# Side-chain replacements in an antibody Fv modelled against a bacterial acyl carrier protein

The target was a bacterial acyl carrier protein, a member of a family of small helical proteins that carry acyl intermediates between biosynthetic enzymes.

Target sequence: MDEPLFAAIRRIAADVFGVPVDQITPASSHDSIENWDSIHHLNLVLSLEHAFSVQFEPEQIQQMLSIDLVVRQVREAMARRDAGTSR

The binder was an antibody Fv of 237 residues.

Starting design: VH: QVQLQQSGPGLVKPSQTLSLTCGISGDSISSSKYSWNWLRQSPSRGLEWLGRTRVGSGGSNDYAVSMKSRITINPDTSRNQFSLQLNSVTPEDTAVYYCARALILLPGLNDGYLDVWGRGTLVTVSS VL: QSVLTQPPSASGTPGQRVTISCSGSSSNIGKHLVNWYQQVPGKPPKLLIYYESKRPSGVSDRFSGSKSGTSASLAISGLQSEDEADYYCEALDGSGTTAVFGGGTKLTVL

Computed backbone of the complex, before any changes:
Amino acid sequence: MDEPLFAAIRRIAADVFGVPVDQITPASSHDSIENWDSIHHLNLVLSLEHAFSVQFEPEQIQQMLSIDLVVRQVREAMARRDAGTSR
Amino acid sequence: QVQLQQSGPGLVKPSQTLSLTCGISGDSISSSKYSWNWLRQSPSRGLEWLGRTRVGSGGSNDYAVSMKSRITINPDTSRNQFSLQLNSVTPEDTAVYYCARALILLPGLNDGYLDVWGRGTLVTVSS
Amino acid sequence: QSVLTQPPSASGTPGQRVTISCSGSSSNIGKHLVNWYQQVPGKPPKLLIYYESKRPSGVSDRFSGSKSGTSASLAISGLQSEDEADYYCEALDGSGTTAVFGGGTKLTVL
Repeated sequence: MDEPLFAAIRRIAADVFGVPVDQITPASSHDSIENWDSIHHLNLVLSLEHAFSVQFEPEQIQQMLSIDLVVRQVREAMARRDAGTSR
Repeated sequence: QVQLQQSGPGLVKPSQTLSLTCGISGDSISSSKYSWNWLRQSPSRGLEWLGRTRVGSGGSNDYAVSMKSRITINPDTSRNQFSLQLNSVTPEDTAVYYCARALILLPGLNDGYLDVWGRGTLVTVSS
Repeated sequence: QSVLTQPPSASGTPGQRVTISCSGSSSNIGKHLVNWYQQVPGKPPKLLIYYESKRPSGVSDRFSGSKSGTSASLAISGLQSEDEADYYCEALDGSGTTAVFGGGTKLTVL
């Protein structure tokens, strides 16, 4: 697990959902965080796109159902972004 | 590429049942990512959502409150299609009827958007 | 009678910016995501903006969407003759189950 990436995503998620950072774990999900509804899900997505300068496809947005899955999708999007710029 | 093909009669007499079918190509009706919707459009009522079906073990049907007493939407997984039945029609039910796929944002919630639409079927209710 | 209120018409000349409003309530637009659809005469509606501000592949960046409180707005910049169409907003109602549409706005390009 990329610890700096997880820590950044954790802070963003805590701000979006209005919960203490220490309550966010990789297993935290749309089922376990009470405030994880459609509005907050969209706000999370937009905050991640801004923070990491990435764009998510609808299929990726639909897959961001837990913090570990969010980390995975962000990592993949950043890799795609960097491959397009590094060559 | 996903396409929706509508079929059914364009003329229905008052008090009878309106029946339409929407065939799905390029995707499976059983996909958990989507819901399958019926809508209609008329000059007097504009664009109106009628109901949806979701297939699977957590599958469900939802209907517009105004339509609940008269409407049924049925998936047919073996034919990869879904149907609309609207009972006891009146001339007020004359409209262009659409089927549409919705991509759902979160499991257990209904927020999403209608990304694929059928061509529409004009149904006239007249004696 | 539409739960979401749109102006029945809007107009502009080529190259101008036009906005179309969609007014709702705290129970629909205030709690749920807003989508926009374009309908060219004789065709079914087509998704134009989803999740308030996102554009599907193939939709020009001249189209943008936003939401503030209980209202949403569609903006069209650099207006072109092919933008002449009906535009509908959509969100879930307070039950979280029923999709409701605005009454539609007929856009004329003069």

The site comprised helical residues Ser38, Ile39, His41, Leu42, Leu46, Glu49, Pro58, Glu59, Ile61 and Gln62, together with loop residues His30, Phe56, Met64 and Leu65. Target residues carry no prefix here, while H: and L: mark the binder's heavy and light chains. Numbering runs sequentially along each chain and follows no antibody scheme.

All structures and changes in binding came from a model's assessment of each interface, and none was measured. Each variant was built from, and compared with, the best design up to that point, called the incumbent.

## CDR-H3 and CDR-L2 near His41 and Leu42

Tyrosine in place of H:Leu106, in CDR-H3, was predicted to be neutral. The leucine had rested against His30, Asp37 and His41. The larger aromatic side chain kept both histidines, left Asp37 and reached Gln62 and Leu65. Meanwhile, H:Pro107 lost His30 and Leu65, and H:Leu103 moved from Gln62 to Pro58. The ring appeared mostly to take over surface that its neighbours had covered, which may explain the lack of net gain. The starting design remained the incumbent.

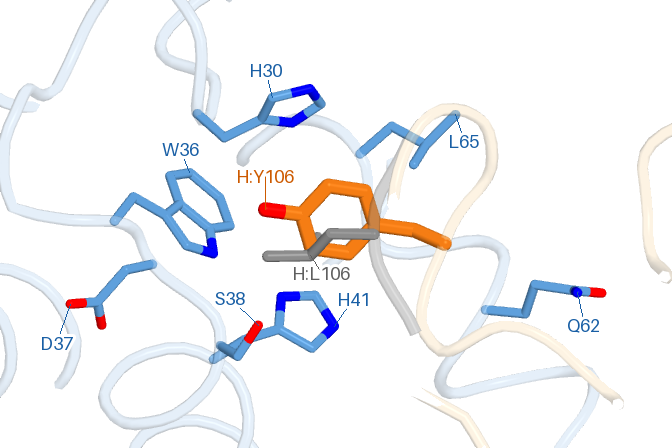
Tyrosine (orange) in place of H:Leu106 (gray), with target residues in blue, including His30, Asp37, His41, Gln62 and Leu65. Here and below, any dashes link polar atoms that lie close in one sampled model; the discussion ignores those that don't recur across predictions.

With aspartate in place of L:Glu52, in CDR-L2, predicted affinity was essentially unchanged. Both acidic side chains lay against Leu42, and neither formed a salt bridge with the target. Shortening the side chain by a methylene group preserved its charge and its contact, so the extra reach of glutamate seemed unimportant. The replacement was not carried forward.

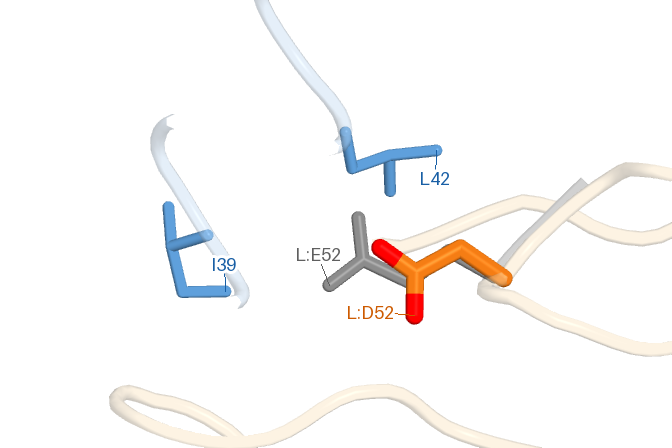
Aspartate in place of L:Glu52, shown with Ile39 and Leu42.

## CDR-H3 at Ser38

The variant with threonine in place of H:Asp111 was expected to be a much weaker binder. The aspartate had touched Ser38 and formed a hydrogen bond with it, and threonine did the same. Elsewhere, H:Leu106 lost Asp37 and H:Leu103 gained Pro58, but both shifts had also occurred in the neutral H:Tyr106 variant. The contacts therefore did not explain the drop, leaving the lost charge or the branched shape of threonine as possible causes. H:Asp111 stayed.

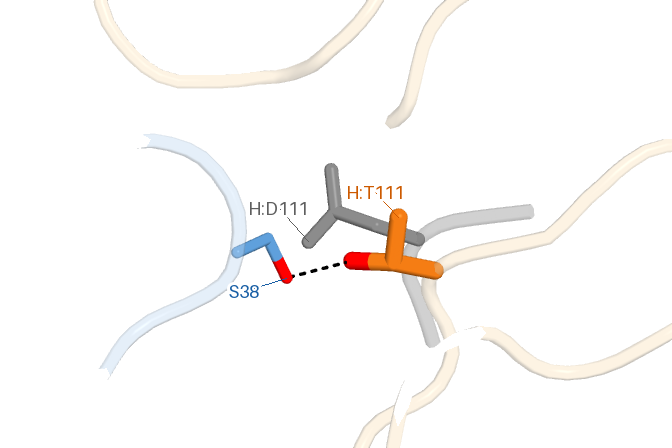
Threonine in place of H:Asp111, shown with Ser38.

Asparagine in place of H:Asp111 was predicted to be strongly deleterious. This near match in size and shape still touched Ser38 and kept the hydrogen bond, although H:Leu103 lost Gln62, H:Leu106 lost Asp37 and H:Pro107 lost His30. Since threonine and asparagine both removed the negative charge, the simplest inference was that the carboxylate mattered. It may accept a stronger hydrogen bond from the serine hydroxyl or help to hold the loop in shape. The aspartate was again retained.

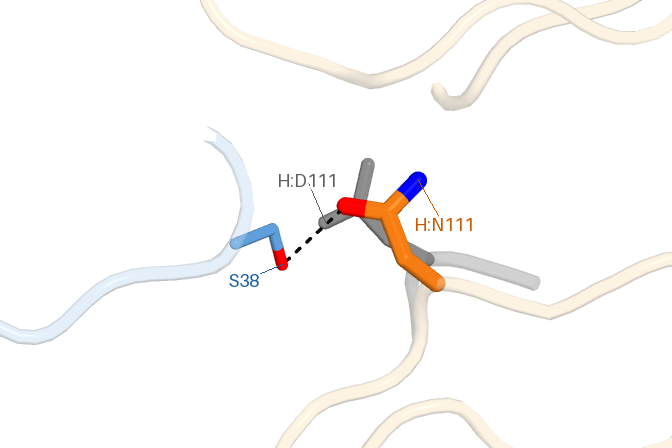
Asparagine in place of H:Asp111, shown with Ser38.

## Pro58 and the surface from Asp37 to Glu49

Glycine in place of the framework residue L:Tyr50 lowered predicted affinity. The tyrosine had packed against Pro58, a pairing in which an aromatic face can cover the nonpolar proline ring. Glycine, lacking a side chain, had no lasting contact with the target. H:Tyr113 picked up Pro58 and L:Lys54 gained a hydrogen bond to the backbone of Phe56, but these additions apparently did not compensate. The incumbent was unchanged.

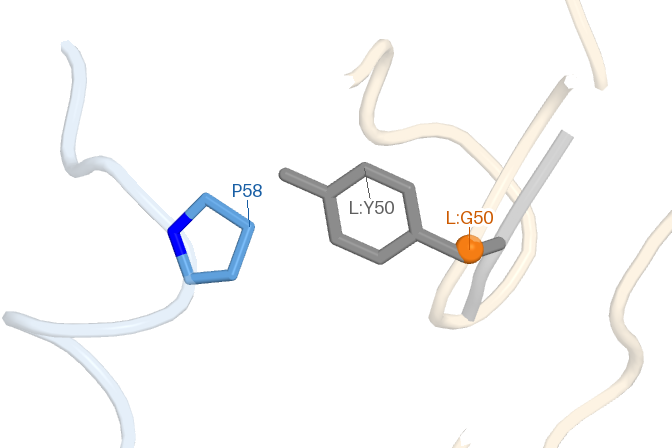
Glycine in place of L:Tyr50, shown with Pro58.

Predicted affinity stayed about level with glutamine in place of H:Leu105, in CDR-H3. The leucine had lain against Ser38 and His41; glutamine kept both and added a hydrogen bond to Ser38. An amide must give up interactions with water when it enters an interface, and that cost may have cancelled the benefit of the new bond. The leucine was kept.

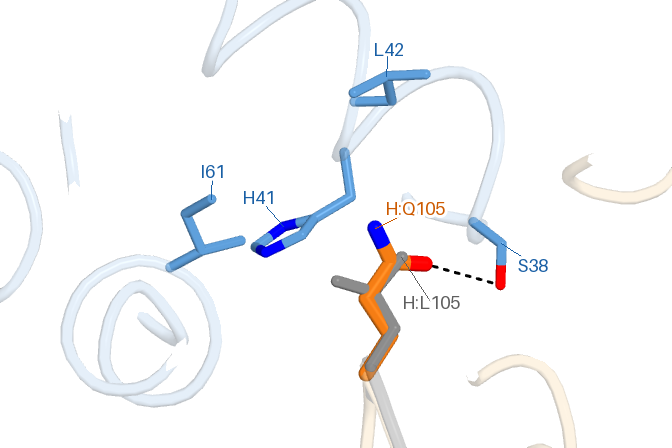
Glutamine in place of H:Leu105, shown with Ser38, His41, Leu42 and Ile61.

Tyrosine in place of L:Leu33, in CDR-L1, gave a variant expected to bind far more weakly. Leucine had spanned Ser38, Ile39 and Leu42, whereas tyrosine touched only Ser38. L:Tyr51 gained Ile61, and H:Leu106 lost Asp37. The long, rigid ring probably could not settle against the hydrophobic patch formed by Ile39 and Leu42 as a compact aliphatic side chain could. The replacement was discarded.

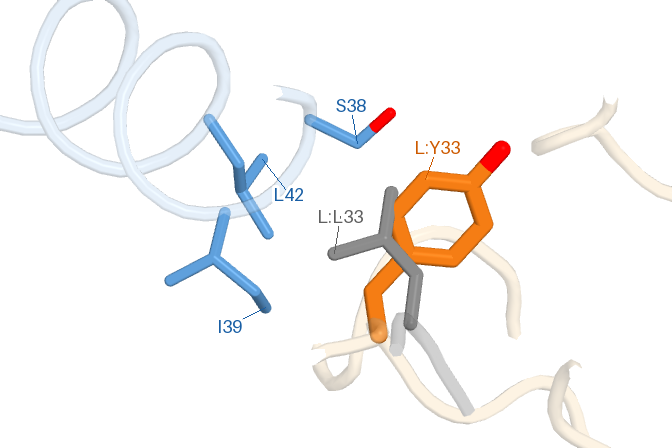
Tyrosine in place of L:Leu33, shown with Ser38, Ile39 and Leu42.

Histidine in place of L:Tyr50 was predicted to be deleterious. Where tyrosine had covered Pro58, the smaller and more polar imidazole only grazed it. Together with the glycine result, this suggested that the position needed a ring large enough to lie fully against the proline, and that aromatic character alone was insufficient. L:Tyr50 remained.

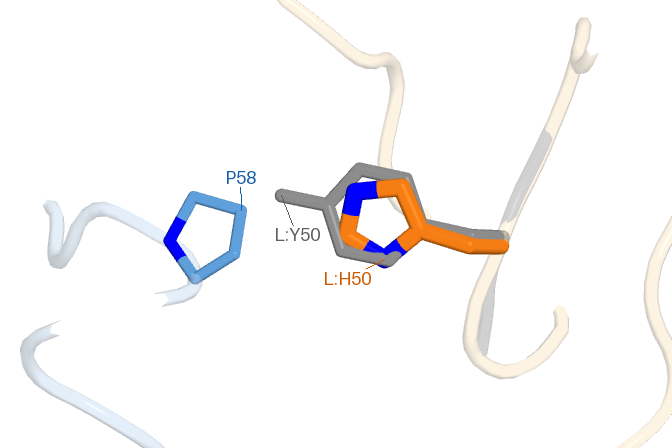
Histidine in place of L:Tyr50, shown with Pro58.

For phenylalanine in place of L:Lys54, in CDR-L2, predicted affinity was lower. The lysine had formed a salt bridge with Glu49 and had also touched Ile61. Phenylalanine gave up both and lay against Leu42 and Leu46 instead. Although those leucines were chemically suitable partners for a phenyl ring, the new packing seemed to be worth less than the charge pair and contact it displaced. The lysine was retained.

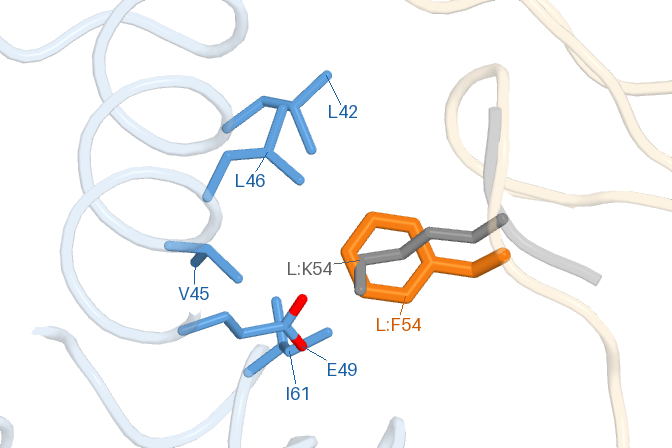
Phenylalanine in place of L:Lys54, shown with Leu42, Leu46, Glu49 and Ile61.

The variant with tryptophan in place of H:Leu109, in CDR-H3, was expected to be a weaker binder. Like the leucine, the much larger indole touched only Asp37, an acidic residue offering little hydrophobic surface. H:Leu106 gained Trp36, while L:Leu33 lost Ser38. These small shifts gave no clear explanation, though the added bulk may have disturbed the loop without finding a partner of its own. The starting design was still the incumbent.

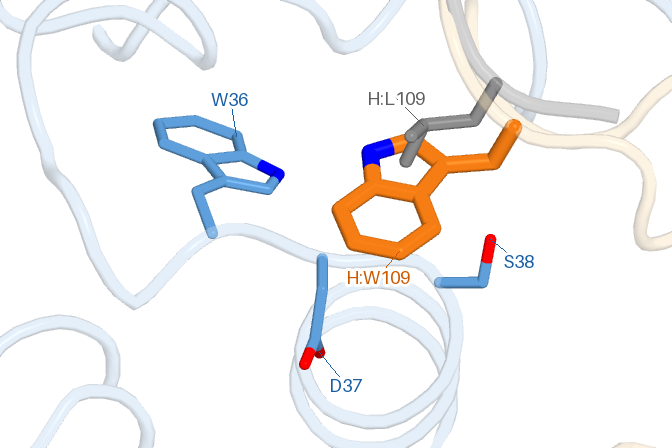
Tryptophan in place of H:Leu109, shown with Trp36, Asp37 and Ser38.

## CDR-H3 near Gln62

Leucine in place of H:Ile104 was predicted to be beneficial. Both residues engaged the target through a backbone hydrogen bond to Gln62, so the differences lay in neighbouring residues. H:Leu103 moved from Gln62 to Pro58, H:Leu106 exchanged Asp37 for Gln62, and H:Pro107 left His30 and gained Gln62.

Isoleucine branches at the beta carbon, close to the backbone, and moving that branch outward may have let the loop settle better around Gln62. Similar shifts had accompanied the neutral H:Tyr106 variant, however, so the contacts alone did not account for the gain. The H:Leu104 variant became the incumbent.

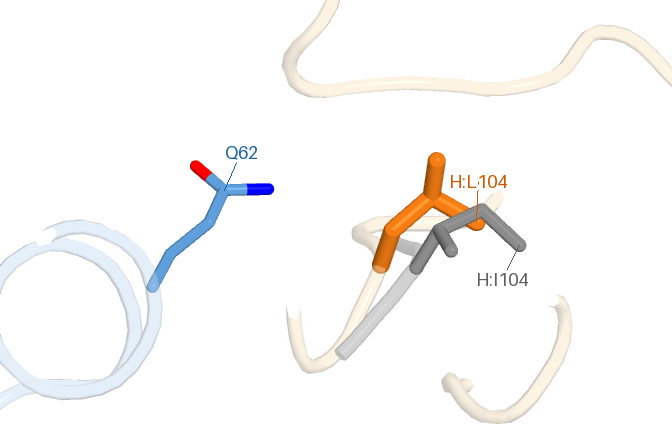
Leucine in place of H:Ile104, shown with Gln62.

With phenylalanine in place of H:Leu103, the design was expected to be a stronger binder. In the new incumbent, this leucine had touched only Pro58. The phenyl ring kept that contact and extended across Glu59 and Gln62. Its broad, flat face plausibly suited the proline ring and the methylene groups of the two polar side chains, covering more of the helix without costing contacts elsewhere. This variant, carrying H:Phe103 and H:Leu104, became the incumbent.

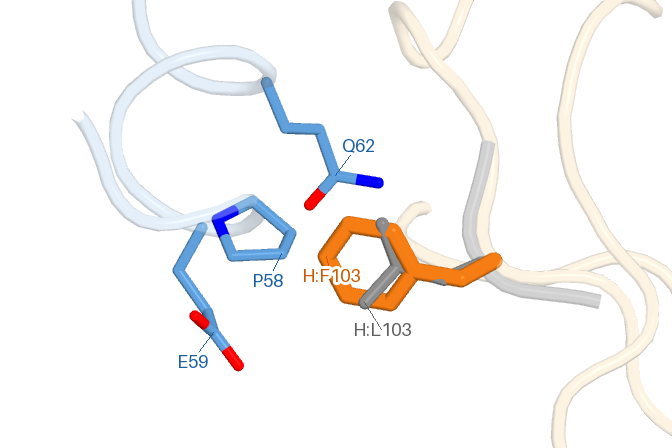
Phenylalanine in place of H:Leu103, shown with Pro58, Glu59 and Gln62.

## CDR-L1 and the middle of CDR-H3

Alanine in place of L:Gly30, in CDR-L1, made no appreciable difference to predicted affinity. Glycine had been only marginally in contact with Ile39, and the added methyl group did not change that. L:Leu33 lost Ser38 at no evident cost. The position seemed too peripheral for so small an addition to matter, and the glycine stayed.

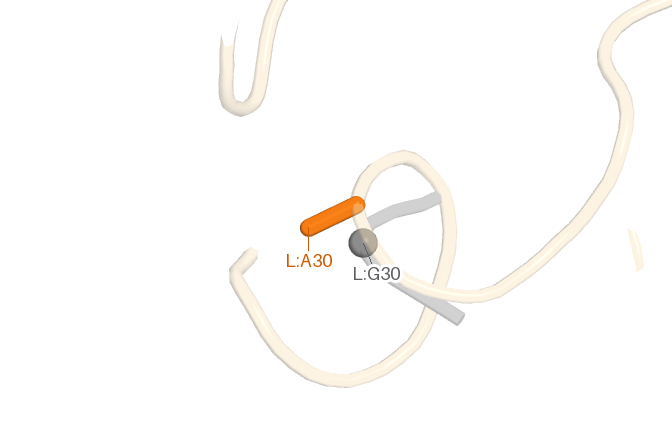
Alanine in place of L:Gly30, with no target residue near enough to be drawn.

Predicted affinity was far lower with arginine in place of H:Leu105. The leucine had sat against Ser38 and His41, but the arginine variant could not be placed reliably on the target, so its contacts were unknown. Because glutamine had been tolerated here in the starting design, polarity alone was an unlikely cause. The greater length or positive charge of arginine may have been incompatible with the space beside His41. The incumbent was retained.

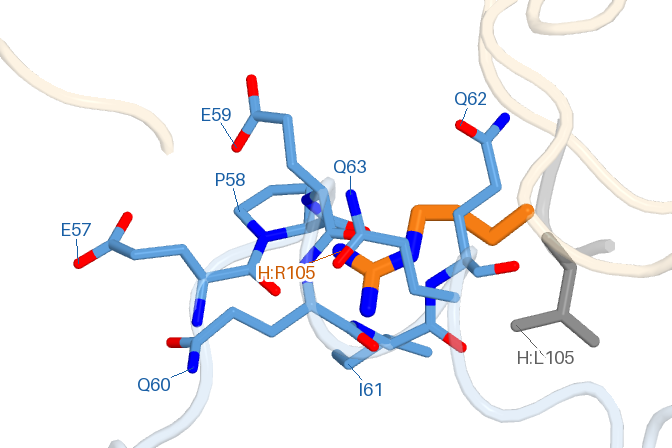
Arginine in place of H:Leu105, with the variant superimposed on the earlier design's pose and shown with target residues Glu57 to Gln63.

Serine in place of H:Leu104 was predicted to be deleterious. The backbone hydrogen bond to Gln62 persisted, as it had with isoleucine and leucine. L:Leu33 lost Ser38, but the same loss had been harmless in the L:Ala30 variant, so the contacts did not explain the result. A sizeable hydrophobic side chain may have supported the loop from within, with leucine fitting better than isoleucine and serine being too small or polar. H:Leu104 was kept.

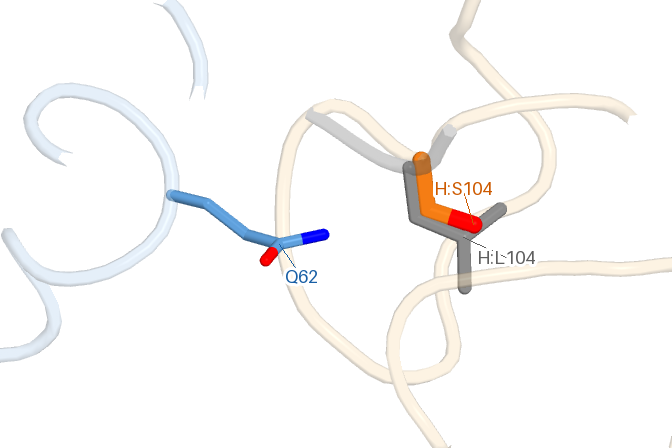
Serine in place of H:Leu104, shown with Gln62.

The variant with isoleucine in place of L:Leu33 was expected to bind about as well as the incumbent. Isoleucine gave up the leucine's contacts with Ser38 and Ile39 but stayed against Leu42. The earlier tyrosine had kept Ser38 and lost Leu42, with a large predicted penalty. The comparison suggested that compact aliphatic packing on Leu42 was the main contribution of this position. The replacement was not adopted.

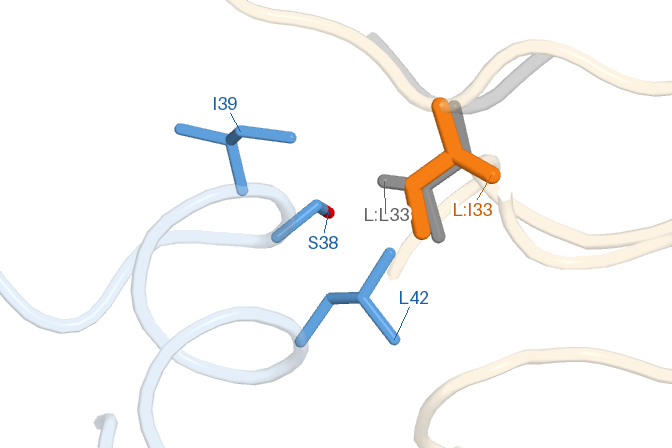
Isoleucine in place of L:Leu33, shown with Ser38, Ile39 and Leu42.

## The resulting interface

The best design overall carried phenylalanine in place of H:Leu103 and leucine in place of H:Ile104, with the light chain unchanged. Its predicted affinity was much higher than that of the starting design, and its interface was modelled with confidence.

Final design: VH: QVQLQQSGPGLVKPSQTLSLTCGISGDSISSSKYSWNWLRQSPSRGLEWLGRTRVGSGGSNDYAVSMKSRITINPDTSRNQFSLQLNSVTPEDTAVYYCARAFLLLPGLNDGYLDVWGRGTLVTVSS VL: QSVLTQPPSASGTPGQRVTISCSGSSSNIGKHLVNWYQQVPGKPPKLLIYYESKRPSGVSDRFSGSKSGTSASLAISGLQSEDEADYYCEALDGSGTTAVFGGGTKLTVL

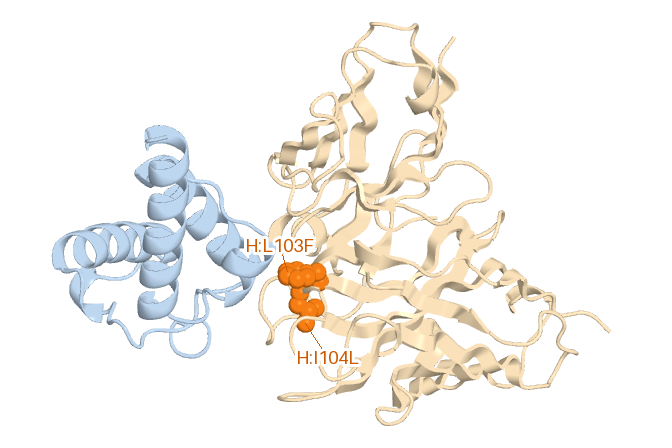
The whole final complex, with the target in pale blue, the binder in pale orange and the side chains that differ from the start as orange spheres.

Around Pro58 and Gln62, the predictions favored large aromatic rings: H:Phe103 across Pro58, Glu59 and Gln62, and L:Tyr50 against Pro58. Gln62 also formed backbone hydrogen bonds with H:Lys33 and H:Leu104 and touched H:Leu106 and H:Pro107. Leucine was the preferred side chain at H:104, probably for its effect on the loop.

Along the helix from Ser38 to Glu49, the predictions favored the carboxylate of H:Asp111 at Ser38, a medium-sized uncharged residue at H:105 beside His41, leucine or isoleucine at L:33 against Leu42, and the positive charge of L:Lys54 opposite Glu49. The replacements tested at H:106, L:30 and L:52 were tolerated but offered no predicted gain.

The changes to avoid, on these predictions, were above all an uncharged residue at H:111, arginine at H:105 and tyrosine at L:33. Lesser penalties came from shrinking L:Tyr50 or H:Leu104, placing tryptophan at H:109, and trading the Glu49 salt bridge for hydrophobic packing.